Target: shikimate kinase from Actinomycetes.

Target sequence: MPPAAAAPGPRVVLVGPPGAGKSTVGAALAERWQLAVRDTDTDVETVAGKTVADVFVEDGEPRFRELERDAVTTALVEHDGVLALGGGAVLHPDTRAALHRYRDAGGIVVFLDVSLAHAAPRVGLNQSRPLLVGSPRAQWQALMDARRPVYEEVATVRVSTDGLRPGEVAEVIEHELGVQRVTEPGA

Starting minibinder sequence: LKFSPANQVDITSFTEHIFGQGEKASAANKAGDINDAELEELLQVLADDYARVMAKIEQTAREEQQ

Backbone model:
């Protein structure tokens, strides 16, 4: 059962670092709720007509950031379902302002949290061929350390995905949203 | 992180995108939608994309120093 819609826009917004399960958990929630899932990274590629890598190489990061900000603010008005944000999208001042307005109107923002140990295999860091040159685990941790305060600041609720499959995380989210005032320890 | 007004360079943003694509590929493999060889191929594409973006960032930084 989806959360009650308190405002125009998505029924829930998912934020968090890569490896937290935004795509897979978003799909699980959307399936359970009979709603669509929208991913702002996909929106950027659709509008640009090319991959994010090609946007960076051909147009530059400032263009990617413009497209990302526009995709988020558009989806926050248009989408009536599950919205997953790219992990760095929350850093834009305009996006943070839009998320605060969304929350003030009753919107739900879920911070999907994850530890490095659980994120690493999910993002491909346990493969025999390194995804990135250098210290990709250290890069992931530095990214998370810098962004955790922002994720916590924009979020209505935090849910750890450590050790959980996407469907299990979806069940935890449903429980948290259904018992928003108090979480009873089973008494 | 190196930054220029004309050519903003923030490798963290692209690194995060690569991690996210790795997550999607790994999830597809775990679901049986792609096999191990296909997963390795996708991860190699991601590594190649990372290298292309890094090369572009380095080139842009060098051009701005001139």
């Amino acid at each position: 059962m989806p959360p009650a819609a308190a405002a125009p826009g998505p029924r829930v917004v998912l934020v968090g670092p890569p490896g937290a399960g935004k795509s897979t958990v978003g799909a699980a929630l959307a399936e359970r709720w009979q709603l669509a899932v929208r991913d702002t990274d996909t929106d950027v590629e659709t509008v640009a007509g090319k991959t994010v890598a090609d946007v960076f190489v051909e147009d530059g990061e400032p263009r990617f950031r413009e497209l990302e900000r526009d995709a988020v603010t558009t989806a926050l008005v248009e989408h009536d379902g599950v919205l997953a944000l790219g992990g760095g999208a929350v850093l834009h001042p305009d996006t943070r302002a839009a998320l605060h307005r969304y929350r003030d109107a009753g919107g739900i923002v879920v911070f999907l949290d994850v530890s490095l140990a659980h994120a690493a295999p999910r993002v491909g860091l346990n493969q025999s061929r390194p995804l990135l040159v250098g210290s990709p685990r250290a890069q992931w941790q530095a990214l998370m350390d810098a962004r955790r305060p922002v994720y916590e600041e924009v979020a209505t609720v935090r849910v750890s995905t450590d050790g959980l499959r996407p469907g299990e995380v979806a069940e935890v989210i449903e429980h948290e949203l259904g018992v928003q005032r108090v979480t009873e320890p089973g008494a | 992180l190196k930054f220029s007004p004309a050519n903003q360079v923030d490798i963290t943003s692209f690194t995060e995108h690569i991690f996210g694509q790795g997550e999607k590929a790994s999830a597809a493999n775990k679901a049986g939608d792609i096999n191990d060889a296909e997963l390795e191929e996708l991860l190699q594409v991601l590594a190649d994309d990372y290298a292309r973006v890094m090369a572009k960032i380095e080139q842009t930084a060098r051009e701005e120093q001139q």

All structures and effects on binding were computed, not measured.

The starting design served as the first template and received E23V and K56Y. In binder helix 1, E23 had hydrogen-bonded to the backbone of target G19 and G21 and touched R122 and V123; in helix 2, K56 had rested on target V57. Predicted affinity was much lower, and no reliable binding pose emerged. Valine cannot make those hydrogen bonds, a plausible cause, although K56Y may have contributed.

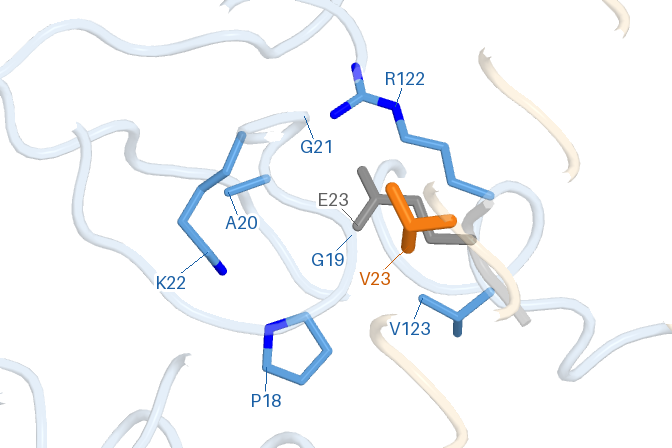
E23V near target G19, G21 and R122, with the old side chain gray, the new one orange and target residues blue. Dashes in these pictures mark polar contacts in a single prediction; the discussion ignores those that don't recur across predictions.

K24Q and V53M replaced a helix 1 lysine that touched target S23 and formed a salt bridge with D39, and a helix 2 valine lying against target A53 and F56. This variant had far lower predicted affinity and could not be placed confidently. Either the lost charge pair or methionine's extra length could have been responsible.

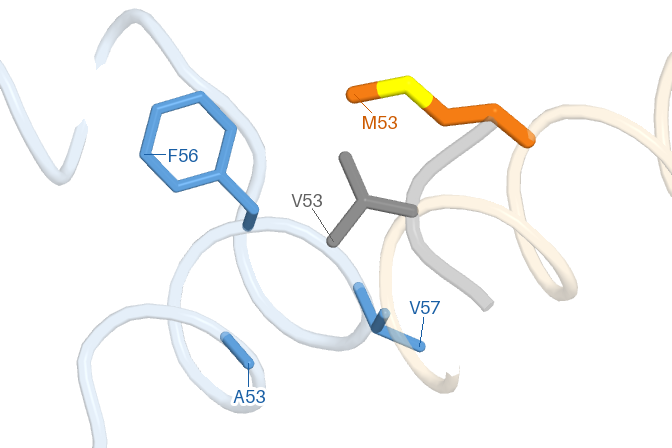
V53M, overlaid on the template's pose, with target A53, F56 and V57.

E23K reversed the charge facing the target's G19–G21 loop, while L39I altered a helix 2 residue that grazed target Q127. Predicted affinity fell sharply, and the pose was uncertain. Backbone amides in glycine-rich loops often hold anions, so lysine was probably a poor match.

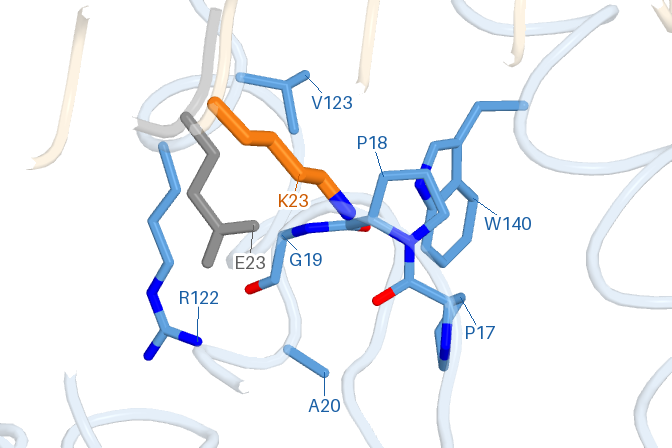
E23K, superimposed on the template's pose, near target P18, G19 and R122.

E40F and R52H changed two helix 2 residues that formed salt bridges with target R129 and D54, respectively. The pair gave much lower predicted affinity, with no dependable model of the complex. Losing one or both bridges was a likely cause.

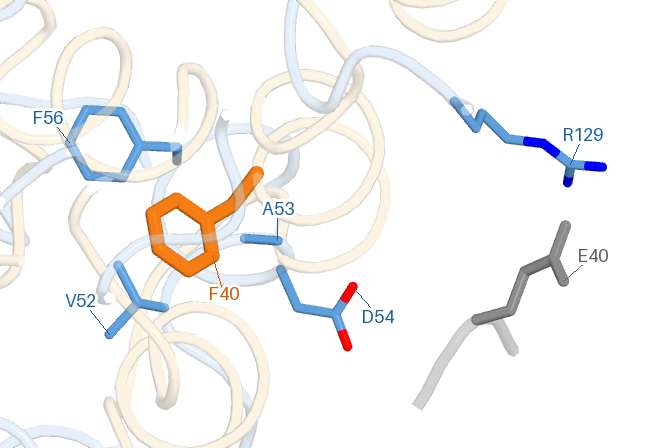
E40F, laid onto the template's pose, with target residues including D54 and R129.

D49R was made alone, at a helix 2 position touching target A53. Predicted affinity dropped steeply. The arginine formed a salt bridge with target D54, but binder I18 and L46 lost contact with target L131, and binder F14 with target V52. These hydrophobic losses may have outweighed the bridge and the other contacts gained nearby.

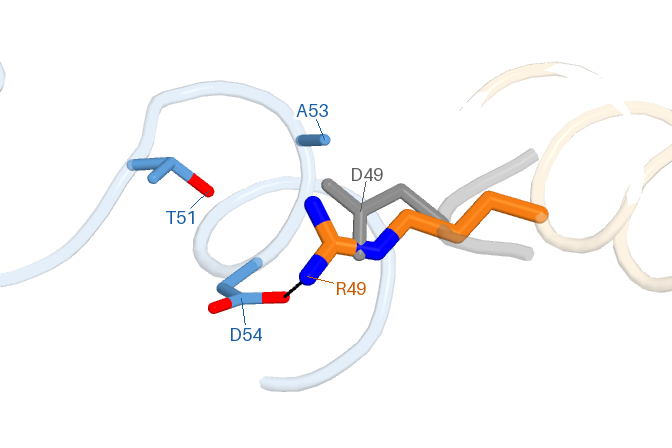
D49R beside target T51, A53 and D54.

F19P replaced a helix 1 phenylalanine nestled among target P18, V123, L125, L132, P136 and W140. The result was far lower predicted affinity and no convincing pose. Proline lacks the amide hydrogen needed within a helix and probably distorted this central segment.

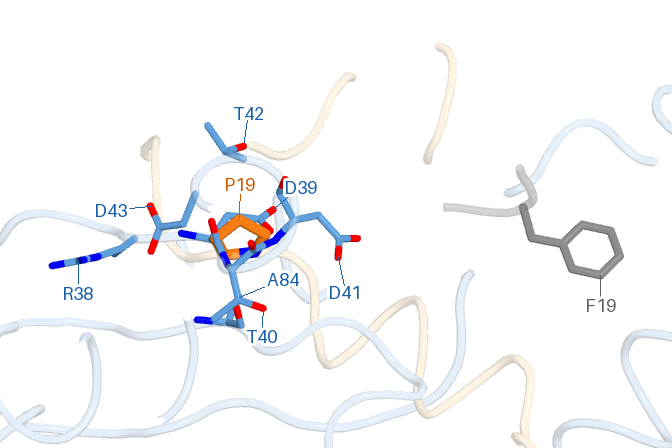
F19P, overlaid on the template's pose, with target R38 to D43 and A84.

S26A removed a helix 1 hydroxyl that hydrogen-bonded to the backbone of target R122. Predicted affinity was essentially unchanged, and the starting design remained the template. Alanine only brushed target P121 and R122, suggesting that the bond had contributed little.

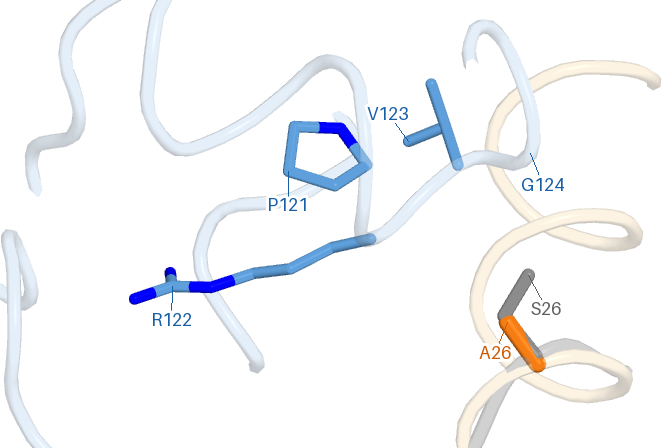
S26A alongside target P121 to G124.

G22W placed a large ring in helix 1, where glycine had scarcely reached target R122 and V123. Predicted affinity was higher, and this variant became the template. The tryptophan lay against target V123, G124, Q127 and L131. Covering this loop, perhaps helped by a steadier helix without glycine, apparently outweighed contacts lost elsewhere, such as that of binder L43 with target Q127.

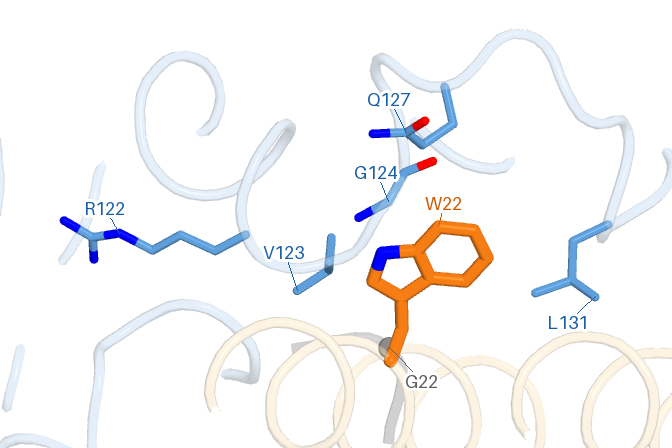
G22W with target V123, G124, Q127 and L131.

S13Y was combined with R52F. In helix 1, S13 had touched target F56 and hydrogen-bonded to E61 and R65, while binder R52 had paired with target D54. Much lower predicted affinity followed, and the binding mode was unresolved. The two rings may have disrupted these polar interactions or crowded the interface.

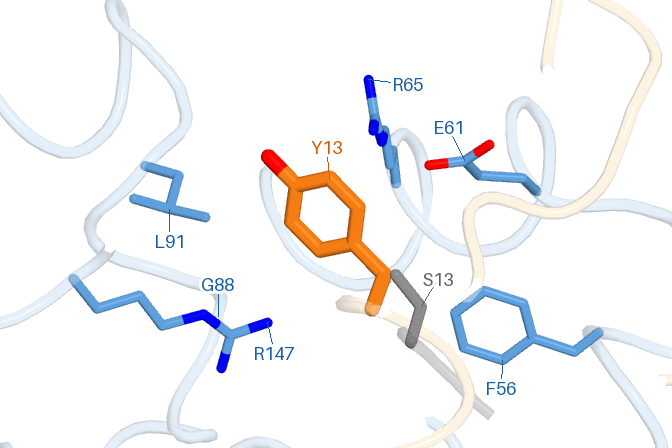
S13Y near target F56, E61 and R65.

H17L and Y50W altered a helix 1 histidine touching target V52 and a helix 2 tyrosine touching target L132 and V133. Together they lowered predicted affinity. Yet the leucine added target F56 and F64, and the tryptophan reached target P136 and Q139 and hydrogen-bonded to the V133 backbone. The contacts did not explain the decline.

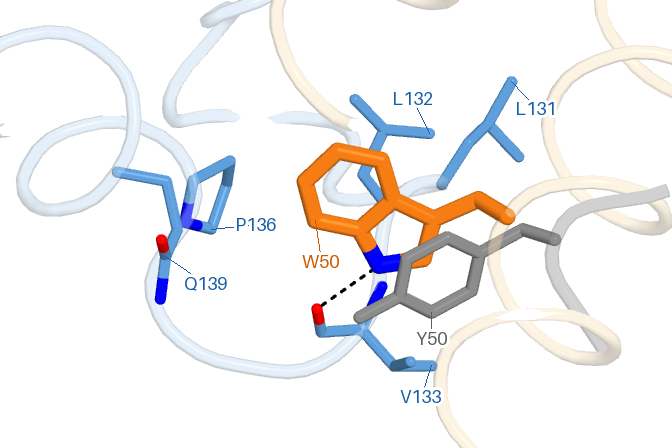
Y50W with target L132, V133, P136 and Q139.

F19M and W22F changed neighboring helix 1 residues, one in the hydrophobic pocket around target L132 and W140, the other on the target loop bearing V123 and Q127. Predicted affinity was much higher, and both substitutions entered the template. Methionine kept the same pocket partners, while phenylalanine retained target V123, G124 and Q127 and exchanged L131 for R122. Binder T15 also gained contact with target L132. A flexible chain beside a smaller ring may have fitted more comfortably, but neither substitution was tested alone.

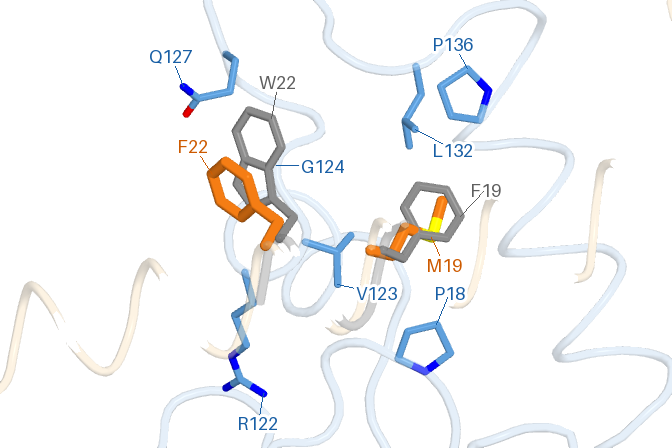
F19M and W22F among target P18, R122, V123, Q127 and L132.

V53T introduced a hydroxyl where the binder's valine met target A53 and F56. This lowered predicted affinity. Threonine made only glancing contact with target V57, and binder F14 lost target V52. Since the two side chains are similar in shape, the patch probably preferred a nonpolar partner.

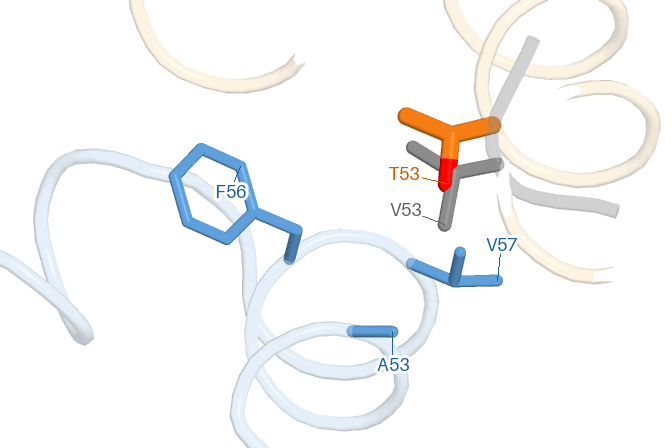
V53T facing target A53, F56 and V57.

D10A and H17Y were made in helix 1, where D10 had sat against the like-charged target E61 and H17 had touched target V52. With predicted affinity higher, both were carried forward. Alanine still touched target E61, and tyrosine kept target V52 while reaching D41 and hydrogen-bonding to E45. Relief of repulsion, the added contacts, or both could account for the gain.

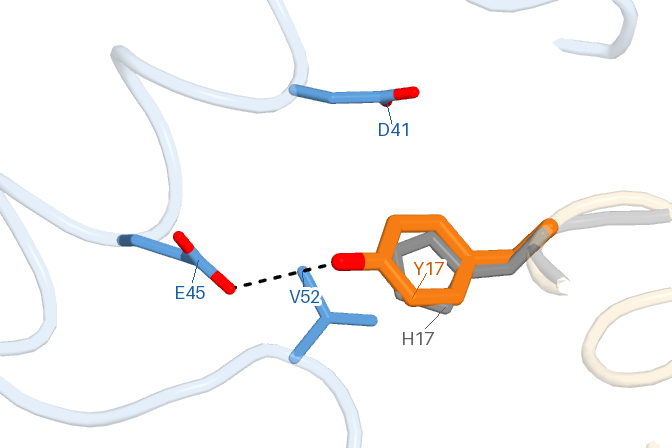
H17Y with target D41, E45 and V52.

M19Q put a polar amide at the binder's pocket position, and K56E reversed the charge beside target V57. Predicted affinity stayed about level, so the template was kept. Glutamine retained target P18, V123 and L132 but lost L125, P136 and W140; glutamate still touched V57. Partial filling of the pocket seemed sufficient, unless the two effects offset each other.

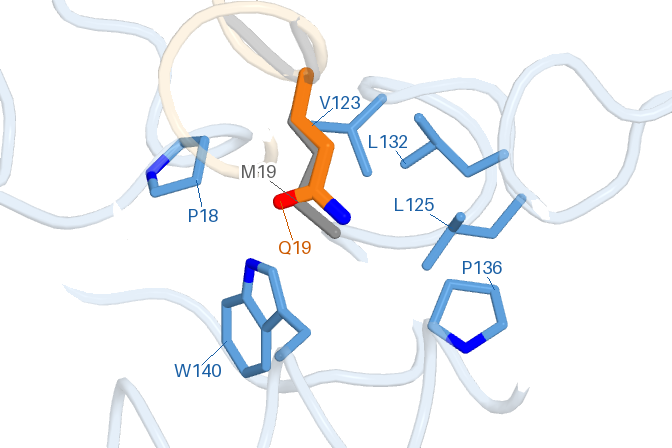
M19Q amid target P18, V123, L125, L132, P136 and W140.

K56T shortened the binder side chain resting on target V57. There was no appreciable change in predicted affinity, and the substitution was not retained. Threonine preserved the contact, which apparently required neither lysine's length nor its charge.

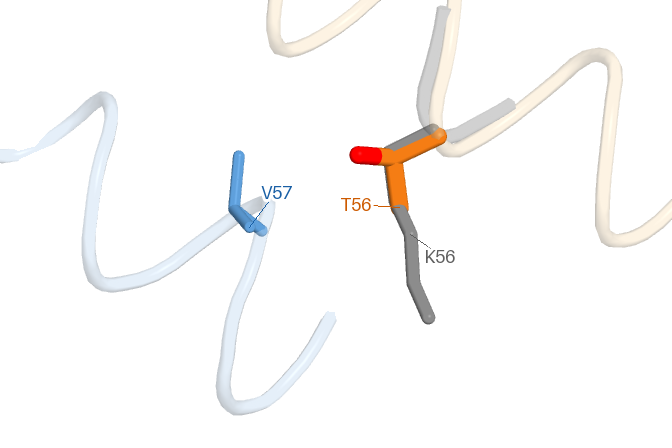
K56T next to target V57.

F22Y added a hydroxyl to the binder ring covering target R122, V123, G124 and Q127. The variant roughly matched the template in predicted affinity and did not replace it. Tyrosine kept these contacts and hydrogen-bonded to target Q127, perhaps only repaying the cost of taking the hydroxyl out of water.

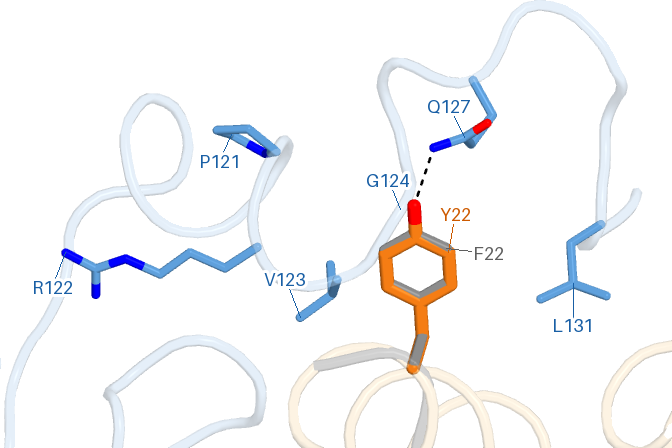
F22Y against target R122, V123, G124 and Q127.

F14M and R52V replaced the helix 1 ring on target V52, A53 and F56 and the helix 2 arginine paired with target D54. Predicted affinity was lower. Methionine no longer reached target V52, and valine touched target V57 but made no salt bridge. Either loss may have outweighed new polar contacts from binder T15 to target Q139 and from binder E16 to target R65 and G87.

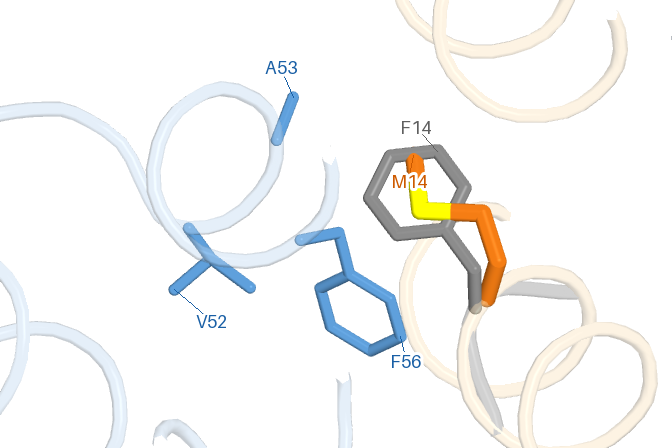
F14M with target V52, A53 and F56.

The best design overall carried D10A, H17Y, F19M and G22F, the last by way of tryptophan. Its predicted affinity was much higher than that of the starting design, and its interface was modelled with confidence.

Final sequence: LKFSPANQVAITSFTEYIMGQFEKASAANKAGDINDAELEELLQVLADDYARVMAKIEQTAREEQQ

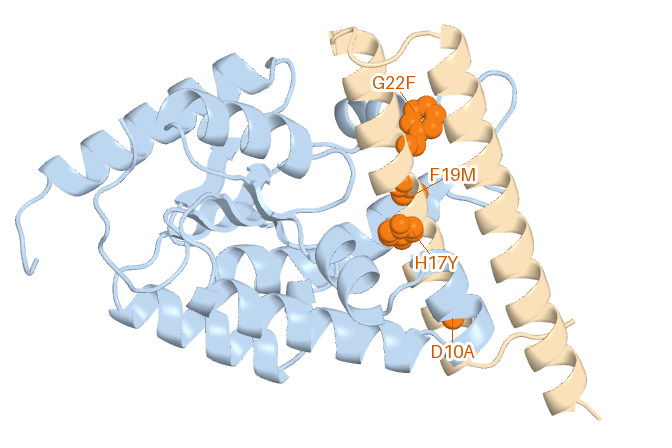
The final complex, with the target pale blue, the binder pale orange and side chains that differ from the start as orange spheres.

Overall, the predictions favored an interface carried mainly by binder helix 1: an aromatic residue at position 22 over the target's V123–Q127 loop, and a helix-compatible residue at 19 in the adjoining pocket. Methionine at 19 with phenylalanine or tyrosine at 22 did well, as did alanine at 10 together with tyrosine at 17, both facing acidic target residues. Nonpolar binder V53, and probably F14, suited the patch around target A53 and F56.

The favored designs also kept polar anchors: binder E23 at the target's glycine-rich loop, S13 at target E61 and R65, K24 at target D39, and R52 at target D54, although each was changed only alongside another position. Binder E16, paired with target R147, was never varied. Binder positions 26 and 56 tolerated alanine and threonine, respectively. The predictions disfavored proline at 19, threonine at 53 and arginine at 49, where a new salt bridge came at the expense of hydrophobic contacts.